The target is an N-acetyltransferase from Eubacteriales.

Target sequence: MVQNYTVWVEKKAYPVVVSDEREALLAAKAAGRAFVGLIHLEEHGGGSQKEERTEKSQTSELRRTENQPVEKTAEGKTANDIWDAEYLATPDAICPEYLERIVRRHISLPWIIAETDRLLIREFTPEDIGAMPKEPDAWFTQEEREADQVFYDEEKLKAYIKSQYRFYEYGIWALVRKTDGRIIGKAGLSNAKEREAVRANVPEEELELGYHVFQPYRRQGYAEEACRAILDYAKNELDCPVCACVAGENTASVRLLRKLKVTYFTVCNM

Starting minibinder sequence: GEETPEERLERRLAELEEFFVDYYYYLAEQMGAESLSDEELEELYEMVMRKAPSMQRKLRRIHRAQQ

A model of the two together, with the target as the first chain:
């Protein structure tokens, strides 16, 4: 199946190819067009003559306990570009909003996560490098300081945009003040690492809320305003539960998380 | 017997997970699996499989809206 869409972004028209056919996706990529690979799911199961699909399902049931070498194929095709996970969807996810997201990713425009009374919450772009003060949060752990470097290095930010925003559709976003266009902080969602360690066999992953409002803008309600919008996004767009990790001594953040009714975990000396 | 709406959803969620397992094996082959350490293969598996929950949650939401 090959479907061709025309999508309008900022008053320009862009073609988008939606297909489950490898050749169509390769052609779209070679032409520099936006494209989406379709993942087909069976609409109707049951005991009809579809035992072939059941056998496929059974063979993949063992995958989680196996870390086995996969023999390299000799074909050398550019198949990695067809199976780019950042552009995969089921047919029922195809809608005007989704296609707009795909076009924006394709032409390197940020997705708008939310707009609040005072803030535009959006994805970072490489042009944002140098737009923020180099201000580590007093409460960052060493790991969090290392992760924060992403937003101050152009090549790391480009990799983050690809591996986080485009692939998972969430991450840490820019908090842009609408009155002057300044980035006043950053906030968003990341993978809940401590929950994975406790819940190794749980199939559902929770997301971790994080926020950092820069010093000149603190105590003006920006953190609460941003987090409420991000929690709404997590609920309405991602359908994901959210938690947070906070140093016990960070009483301001503990108070905010309680006010927002976010499940949180206290961490020591982090 | 007939598949309930809940059974249909669960089957489709499993099919999606299976797709991403197959995708992991495909990516590992393209990257030259014999040149990757066990740790690198595990990291790739975790990265790829983390996409599945995100898409499964979207499928649950779409299914819920159809009820």
């Amino acid at each position: 199946m090959v479907q061709n869409y025309t999508v309008w972004v900022e008053k320009k028209a862009y073609p988008v190819v939606v297909s489950d056919e490898r050749e169509a996706l390769l052609a779209a990529k070679a032409a520099g067009r936006a494209f989406v690979g379709l993942i087909h799911l069976e609409e109707h199961g049951g005991g009809s003559q579809k035992e072939e699909r059941t056998e496929k399902s059974q063979t993949s049931e063992l995958r989680r306990t196996e870390n086995q070498p996969v023999e390299k194929t000799a074909e050398g095709k550019t198949a990695n570009d067809i199976w780019d996970a950042e552009y995969l969807a089921t047919p029922d996810a195809i809608c005007p909003e989704y296609l707009e997201r795909i076009v924006r990713r394709h032409i390197s425009l940020p997705w708008i996560i939310a707009e609040t009374d005072r803030l535009l919450i959006r994805e970072f772009t490489p042009e944002d490098i140098g737009a923020m003060p180099k201000e580590p949060d007093a409460w960052f752990t060493q790991e969090e300081r290392e992760a924060d470097q992403v937003f101050y290095d152009e090549e790391k930010l480009k990799a983050y945009i690809k591996s986080q925003y485009r692939f998972y559709e969430y991450g840490i976003w820019a908090l842009v003040r609408k009155t002057d266009g300044r980035i006043i902080g950053k906030a968003g969602l990341s993978n809940a690492k401590e929950r994975e360690a406790v819940r190794a066999n749980v199939p559902e992953e929770e997301l971790e809320l994080g926020y950092h409002v820069f010093q000149p803008y603190r105590r003006q309600g920006y953190a609460e305003e941003a987090c409420r919008a991000i929690l709404d996004y997590a609920k309405n767009e991602l359908d994901c539960p959210v938690c947070a990790c906070v140093a016990g001594e960070n009483t301001a953040s503990v108070r905010l998380l309680r006010k927002l009714k976010v499940t949180y975990f206290t961490v020591c000396n982090m | 017997g007939e598949e309930t709406p809940e059974e249909r959803l669960e089957r489709r969620l499993a099919e999606l997970e299976e797709f991403f397992v197959d995708y992991y094996y495909y990516l590992a082959e393209q990257m030259g699996a014999e040149s990757l350490s066990d740790e690198e293969l595990e990291e790739l598996y975790e990265m790829v499989m983390r996409k599945a929950p995100s898409m499964q949650r979207k499928l649950r939401r779409i299914h819920r809206a159809q009820q």

All structures and binding effects here are model predictions, and experiments might show otherwise.

## Mutant 1: Y25L

Y25L is expected to reduce affinity, so the starting design is kept. Tyr25, in the binder's first helix, rests against target Val70, whereas the mutant has no reliably predicted binding mode. The shorter leucine may be unable to reach that loop.

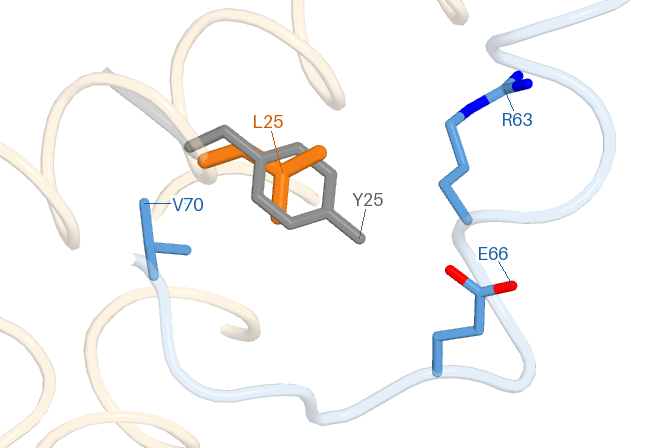
Y25L overlaid on the earlier pose, with the old side chain gray, the new one orange, and target Arg63, Glu66 and Val70 blue. Each close-up shows one of several predicted models, with close polar atoms joined by dashes; the description keeps to bonds found in a majority of the models.

## Mutant 2: R8Y, L16V, F19W, A33L

Together, R8Y, L16V, F19W and A33L are computed to be strongly unfavorable. Originally, binder Arg8 forms a salt bridge with target Glu43, binder Leu16 and Phe19 cover a hydrophobic target patch (Ile39, Leu41, Trp83, Leu88), and binder Ala33 makes no lasting contact. The mutant's placement is uncertain, possibly because it both loses a charge pair and fits the patch poorly.

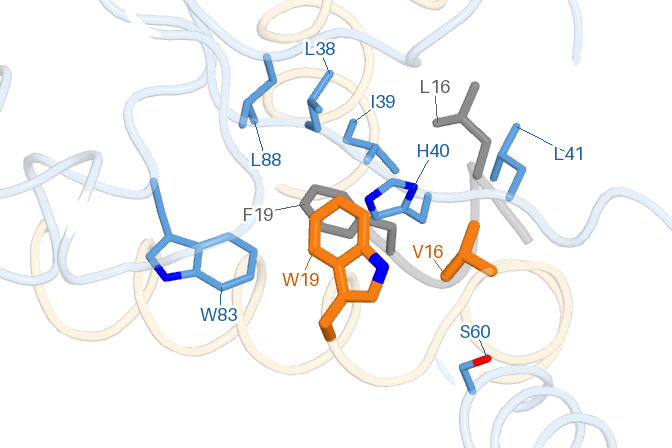
F19W and L16V overlaid on the earlier pose, near target Ile39, Leu41, Trp83 and Leu88.

## Mutant 3: S54N, M55E

The second-helix pair S54N and M55E is expected to enhance affinity and is carried forward. Binder Ser54 only grazes target Tyr168, while Asn54 lies against it and hydrogen-bonds to the target backbone at Phe167 and Tyr168. Binder Glu55 gives up methionine's packing against target Ile39 and Ala89 and sits near the target's like-charged Glu169. The new hydrogen bonds may outweigh that cost, but the binder also shifts, and neither mutation is tested alone.

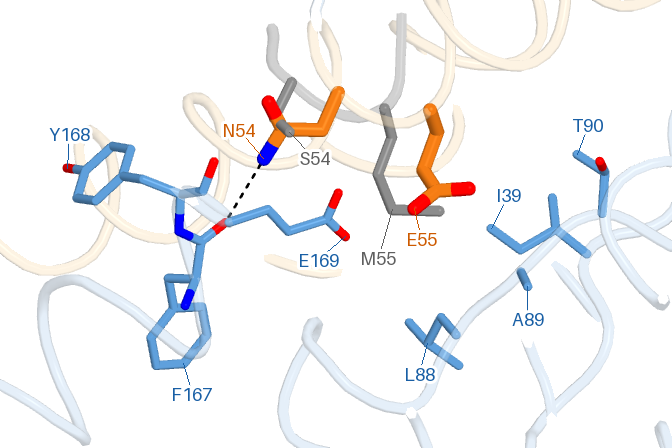
M55E and S54N with target Ile39, Ala89, Phe167, Tyr168 and Glu169.

## Mutant 4: F20W

F20W is computed to be favorable and joins the best design so far. Binder Phe20 touches target Ile39, and Trp20 reaches target Leu88 as well, suggesting that the larger ring covers the hydrophobic patch more fully. As the pose adjusts, binder Phe19 gains contact with target Trp83, while binder Lys51 loses its salt bridge to target Glu169.

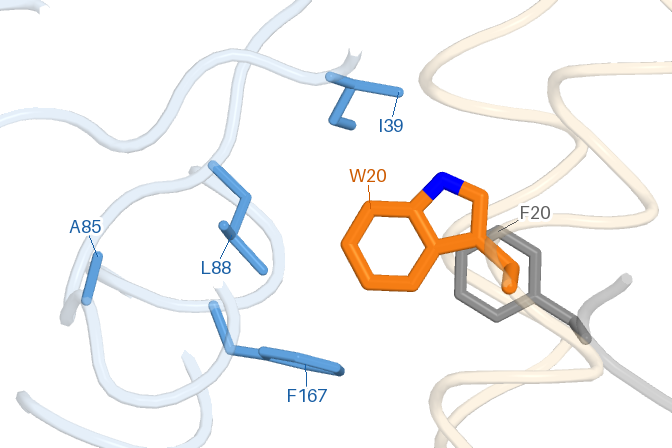
F20W with target Ile39, Ala85, Leu88 and Phe167.

## Mutant 5: E29R

E29R is expected to reduce affinity sharply and is dropped. Neither side chain holds a steady contact with the target. The binder shifts and even regains the salt bridge from its Lys51 to target Glu169, so the contacts do not explain the loss.

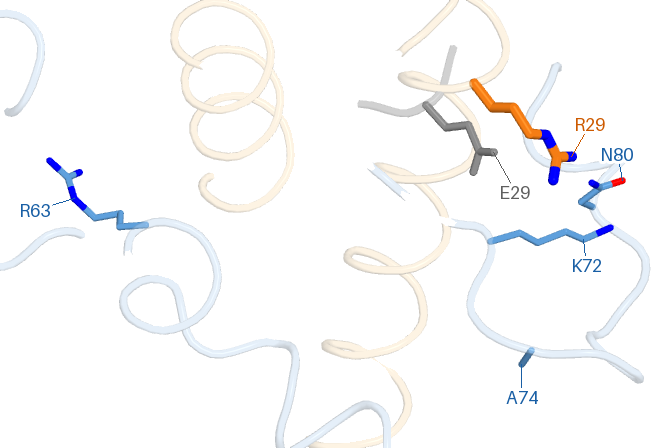
E29R with target Arg63, Lys72, Ala74 and Asn80.

## Mutant 6: E15R, Y26I, Y45I, N54D

Combining E15R, Y26I, Y45I and N54D is computed to be highly unfavorable. In the best design so far, binder Glu15, Tyr26 and Asn54 hydrogen-bond to the target's Glu42 backbone, Asp84 and Tyr170, respectively, while binder Tyr45 has no regular partner. No dependable complex emerges for the mutant. Disruption of those bonds is a plausible cause, though no single mutation can be blamed.

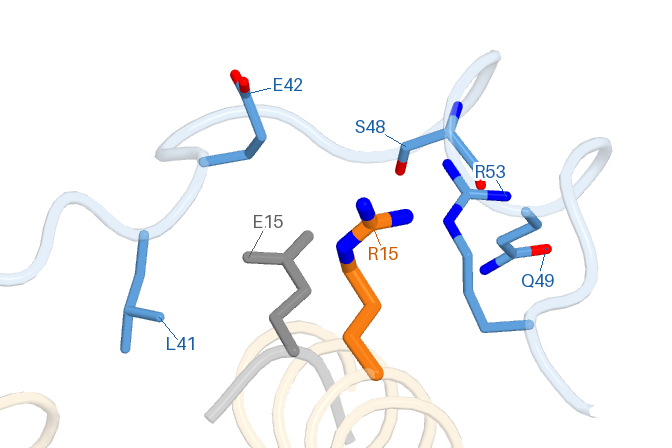
E15R overlaid on the earlier pose, near target Leu41, Glu42 and Arg53.

## Mutant 7: L16Y, R64N

With L16Y and R64N, a large reduction in affinity is expected. Binder Leu16 normally meets target Ile39, and binder Arg64 pairs with target Asp239. The new contacts are uncertain, but neutral asparagine cannot keep the salt bridge, and tyrosine may be too bulky for the leucine site.

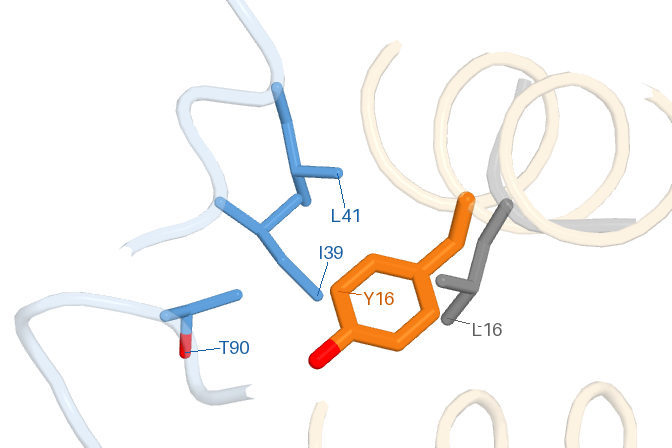
L16Y with target Ile39, Leu41 and Thr90.

## Mutant 8: Y24E

Y24E is computed to be very unfavorable. Binder Tyr24 has no persistent target contact, yet the mutant cannot be placed with confidence. Direct contacts offer no explanation, although the ring might support the binder's own fold.

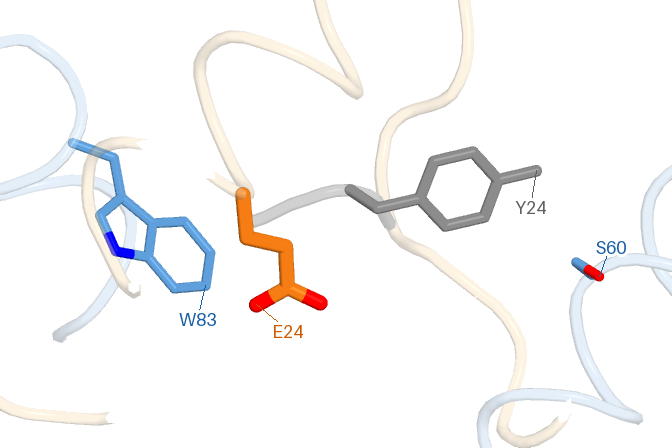
Y24E overlaid on the earlier pose, near target Ser60 and Trp83.

## Mutant 9: Y23L

On its own, Y23L is expected to reduce affinity greatly. Binder Tyr23 lies against target Trp83 and Leu88, and the leucine mutant has no well-defined pose. Hydrophobicity alone seems insufficient here, and a broad aromatic face may be needed.

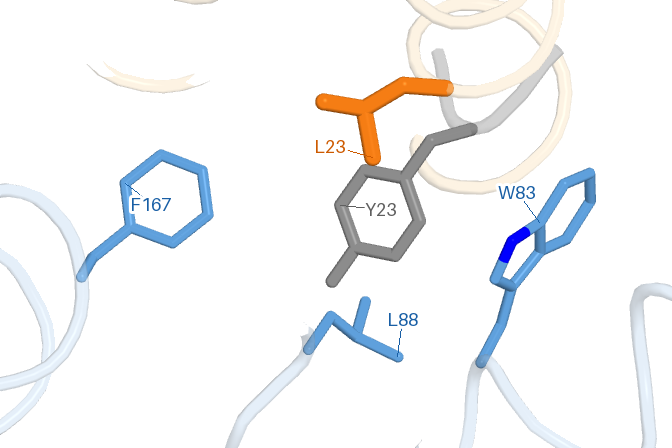
Y23L overlaid on the earlier pose, near target Trp83, Leu88 and Phe167.

## Mutant 10: F19Y, K51I

F19Y with K51I is computed to be strongly unfavorable. Binder Phe19 sits among target Ile39, Trp83 and Leu88, while binder Lys51 hydrogen-bonds to the backbone of target Phe167. The mutant's binding mode is unresolved. An added hydroxyl may suit the nonpolar patch poorly, and the isoleucine side chain cannot donate a hydrogen bond.

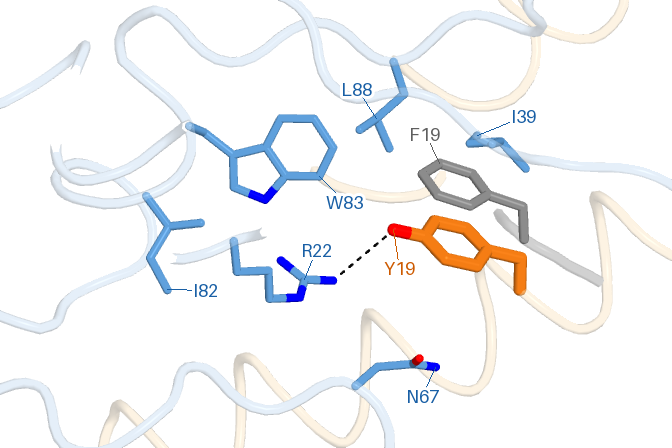
F19Y with target Ile39, Trp83 and Leu88.

## Mutant 11: L16F, L59T

L16F and L59T are expected to reduce affinity substantially. The two binder leucines contact target Ile39 and Asp92, respectively, and replacing them leaves no trustworthy pose. Crowding by phenylalanine or lost packing from the smaller threonine could be responsible.

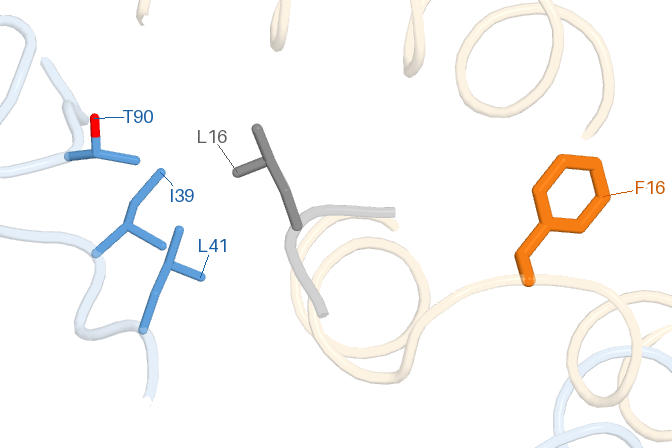
L16F overlaid on the earlier pose, near target Ile39, Leu41 and Thr90.

## Mutant 12: R8N, R12H, Y26L, M47D

The set R8N, R12H, Y26L and M47D is computed to be highly unfavorable. Beforehand, both binder arginines form salt bridges with target Glu43, and Arg12 also pairs with target Asp92. Binder Tyr26 meets target Trp83, and the backbone of binder Met47 bonds to target Tyr168. The mutant cannot be positioned reliably, perhaps partly because it removes positive charge facing an acidic region.

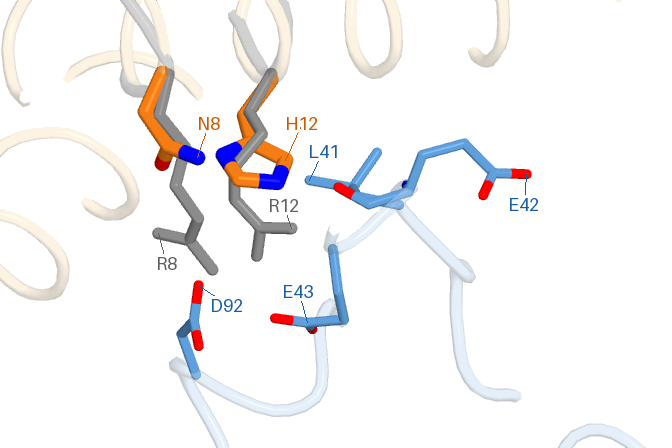
R12H and R8N overlaid on the earlier pose, near target Leu41, Glu42, Glu43 and Asp92.

## Mutant 13: Y23F, Y26F, E29A, E34Q

A steep reduction in affinity is expected from Y23F, Y26F, E29A and E34Q. Binder Phe23 keeps tyrosine's packing and adds target Phe167. Binder Phe26 still meets target Trp83 but loses the contact with target Asn80 and the hydrogen bond to target Asp84. Previously unengaged binder positions 29 and 34 now touch target Gln68 and, faintly, Arg63. The lost hydrogen bond may matter, but the pose shifts and the mutations cannot be separated.

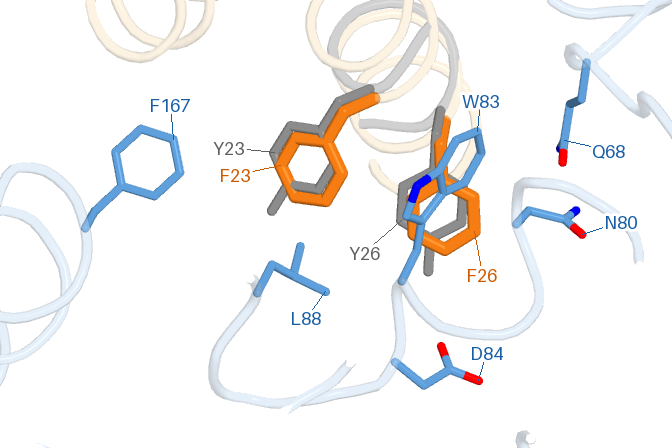
Y23F and Y26F with target Asn80, Trp83, Asp84, Leu88 and Phe167.

## Mutant 14: Y25F, E34D

Y25F plus E34D is computed to be roughly neutral and is not adopted. In the best design so far, binder Tyr25 hydrogen-bonds to the backbone of target Ser60. Binder Phe25 only brushes target Glu61, Leu62 and Arg64, while binder Asp34 gains a marginal contact with target Arg63. The hydroxyl at position 25 thus appears dispensable, at least in this pairing.

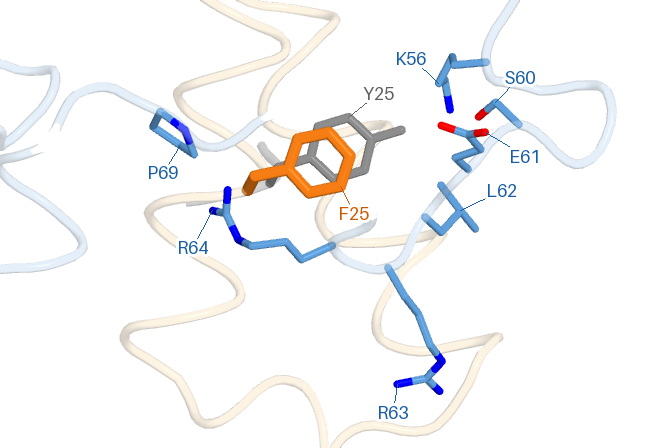
Y25F with target Ser60, Glu61, Leu62 and Arg64.

## Mutant 15: E17R, L36A, M47K, Q66N

E17R, L36A, M47K and Q66N together are expected to enhance affinity, and all are retained. Binder Arg17 forms a salt bridge with target Glu55, where glutamate had no stable partner. Binder Lys47 keeps the backbone hydrogen bond to target Tyr168 and adds packing against that residue and target Phe167. Binder positions 36 and 66 remain unengaged, while a shift in pose pairs binder Glu18 with target Arg53. The gain plausibly reflects both charge pairing and packing.

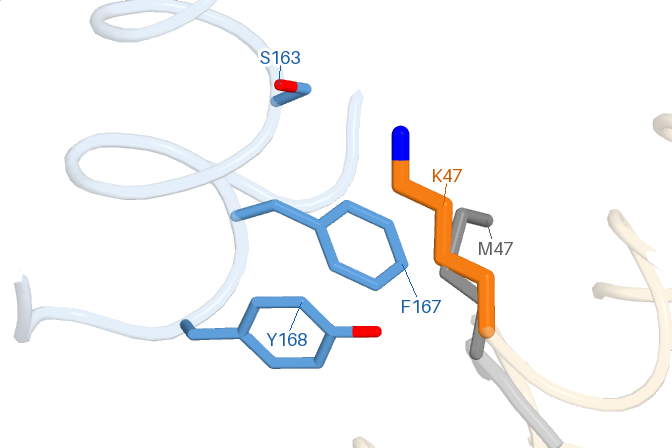
M47K with target Ser163, Phe167 and Tyr168.

## Mutant 16: E55K

E55K is computed to be strongly unfavorable and is discarded. Binder Glu55 lies near target Glu169, so lysine might seem the better match, yet it yields no credible pose. The contacts do not account for this, though repulsion from nearby target Arg101 and Arg166 is possible.

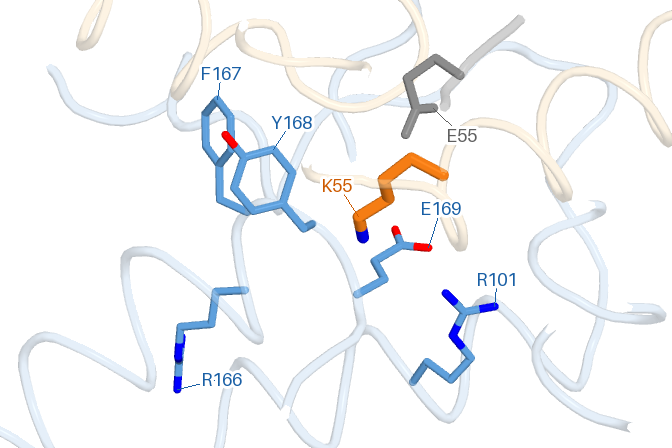
E55K overlaid on the earlier pose, near target Arg101, Arg166 and Glu169.

## Final design

The best design overall is mutant 15, which carries E17R, F20W, L36A, M47K, S54N, M55E and Q66N. These mutations are expected to enhance affinity greatly over the start, and the interface is predicted with confidence.

Final sequence: GEETPEERLERRLAELREFWVDYYYYLAEQMGAESASDEELEELYEKVMRKAPNEQRKLRRIHRANQ

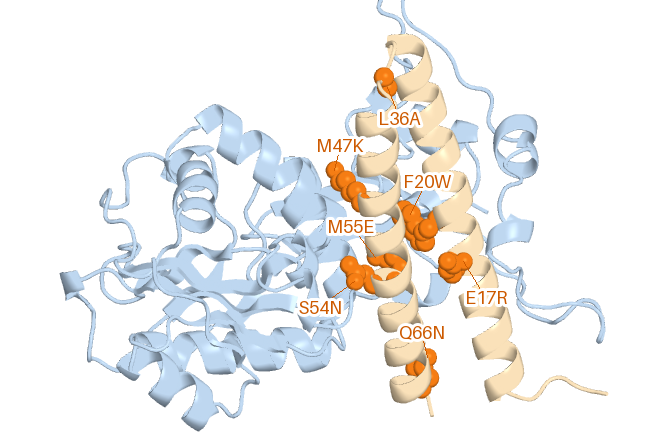
The final complex, with the target pale blue, the binder pale orange and the side chains that differ from the start as orange spheres.

## What the predictions favor

On the binder's first helix, the predictions favor Leu16 and the aromatic Phe19, Trp20, Tyr23 and Tyr26 against target Ile39, Leu41, Trp83 and Leu88. Single mutations support the larger ring at position 20 and a ring over leucine at 23 and 25. Around this core, binder Arg8, Arg12 and Arg17 suit the target's acidic Glu43, Asp92 and Glu55, and binder Glu15 bonds to the target backbone.

On the second helix, they favor binder Lys47 and Lys51 against target Phe167 and Tyr168, with binder Arg57, Arg61 and Arg64 along the target's acidic Glu205, Glu237 and Asp239. Binder Asn54 and Glu55 are favored as a pair, although the asparagine's hydrogen bonds do not persist in the final complex.

The predictions argue against Glu24, Arg29 and Lys55 in the binder, even though contacts alone give no warning. With less certainty, because the mutations came in groups, they also argue against resizing binder Leu16 or Phe19, replacing Tyr26, or removing the salt-bridging arginines.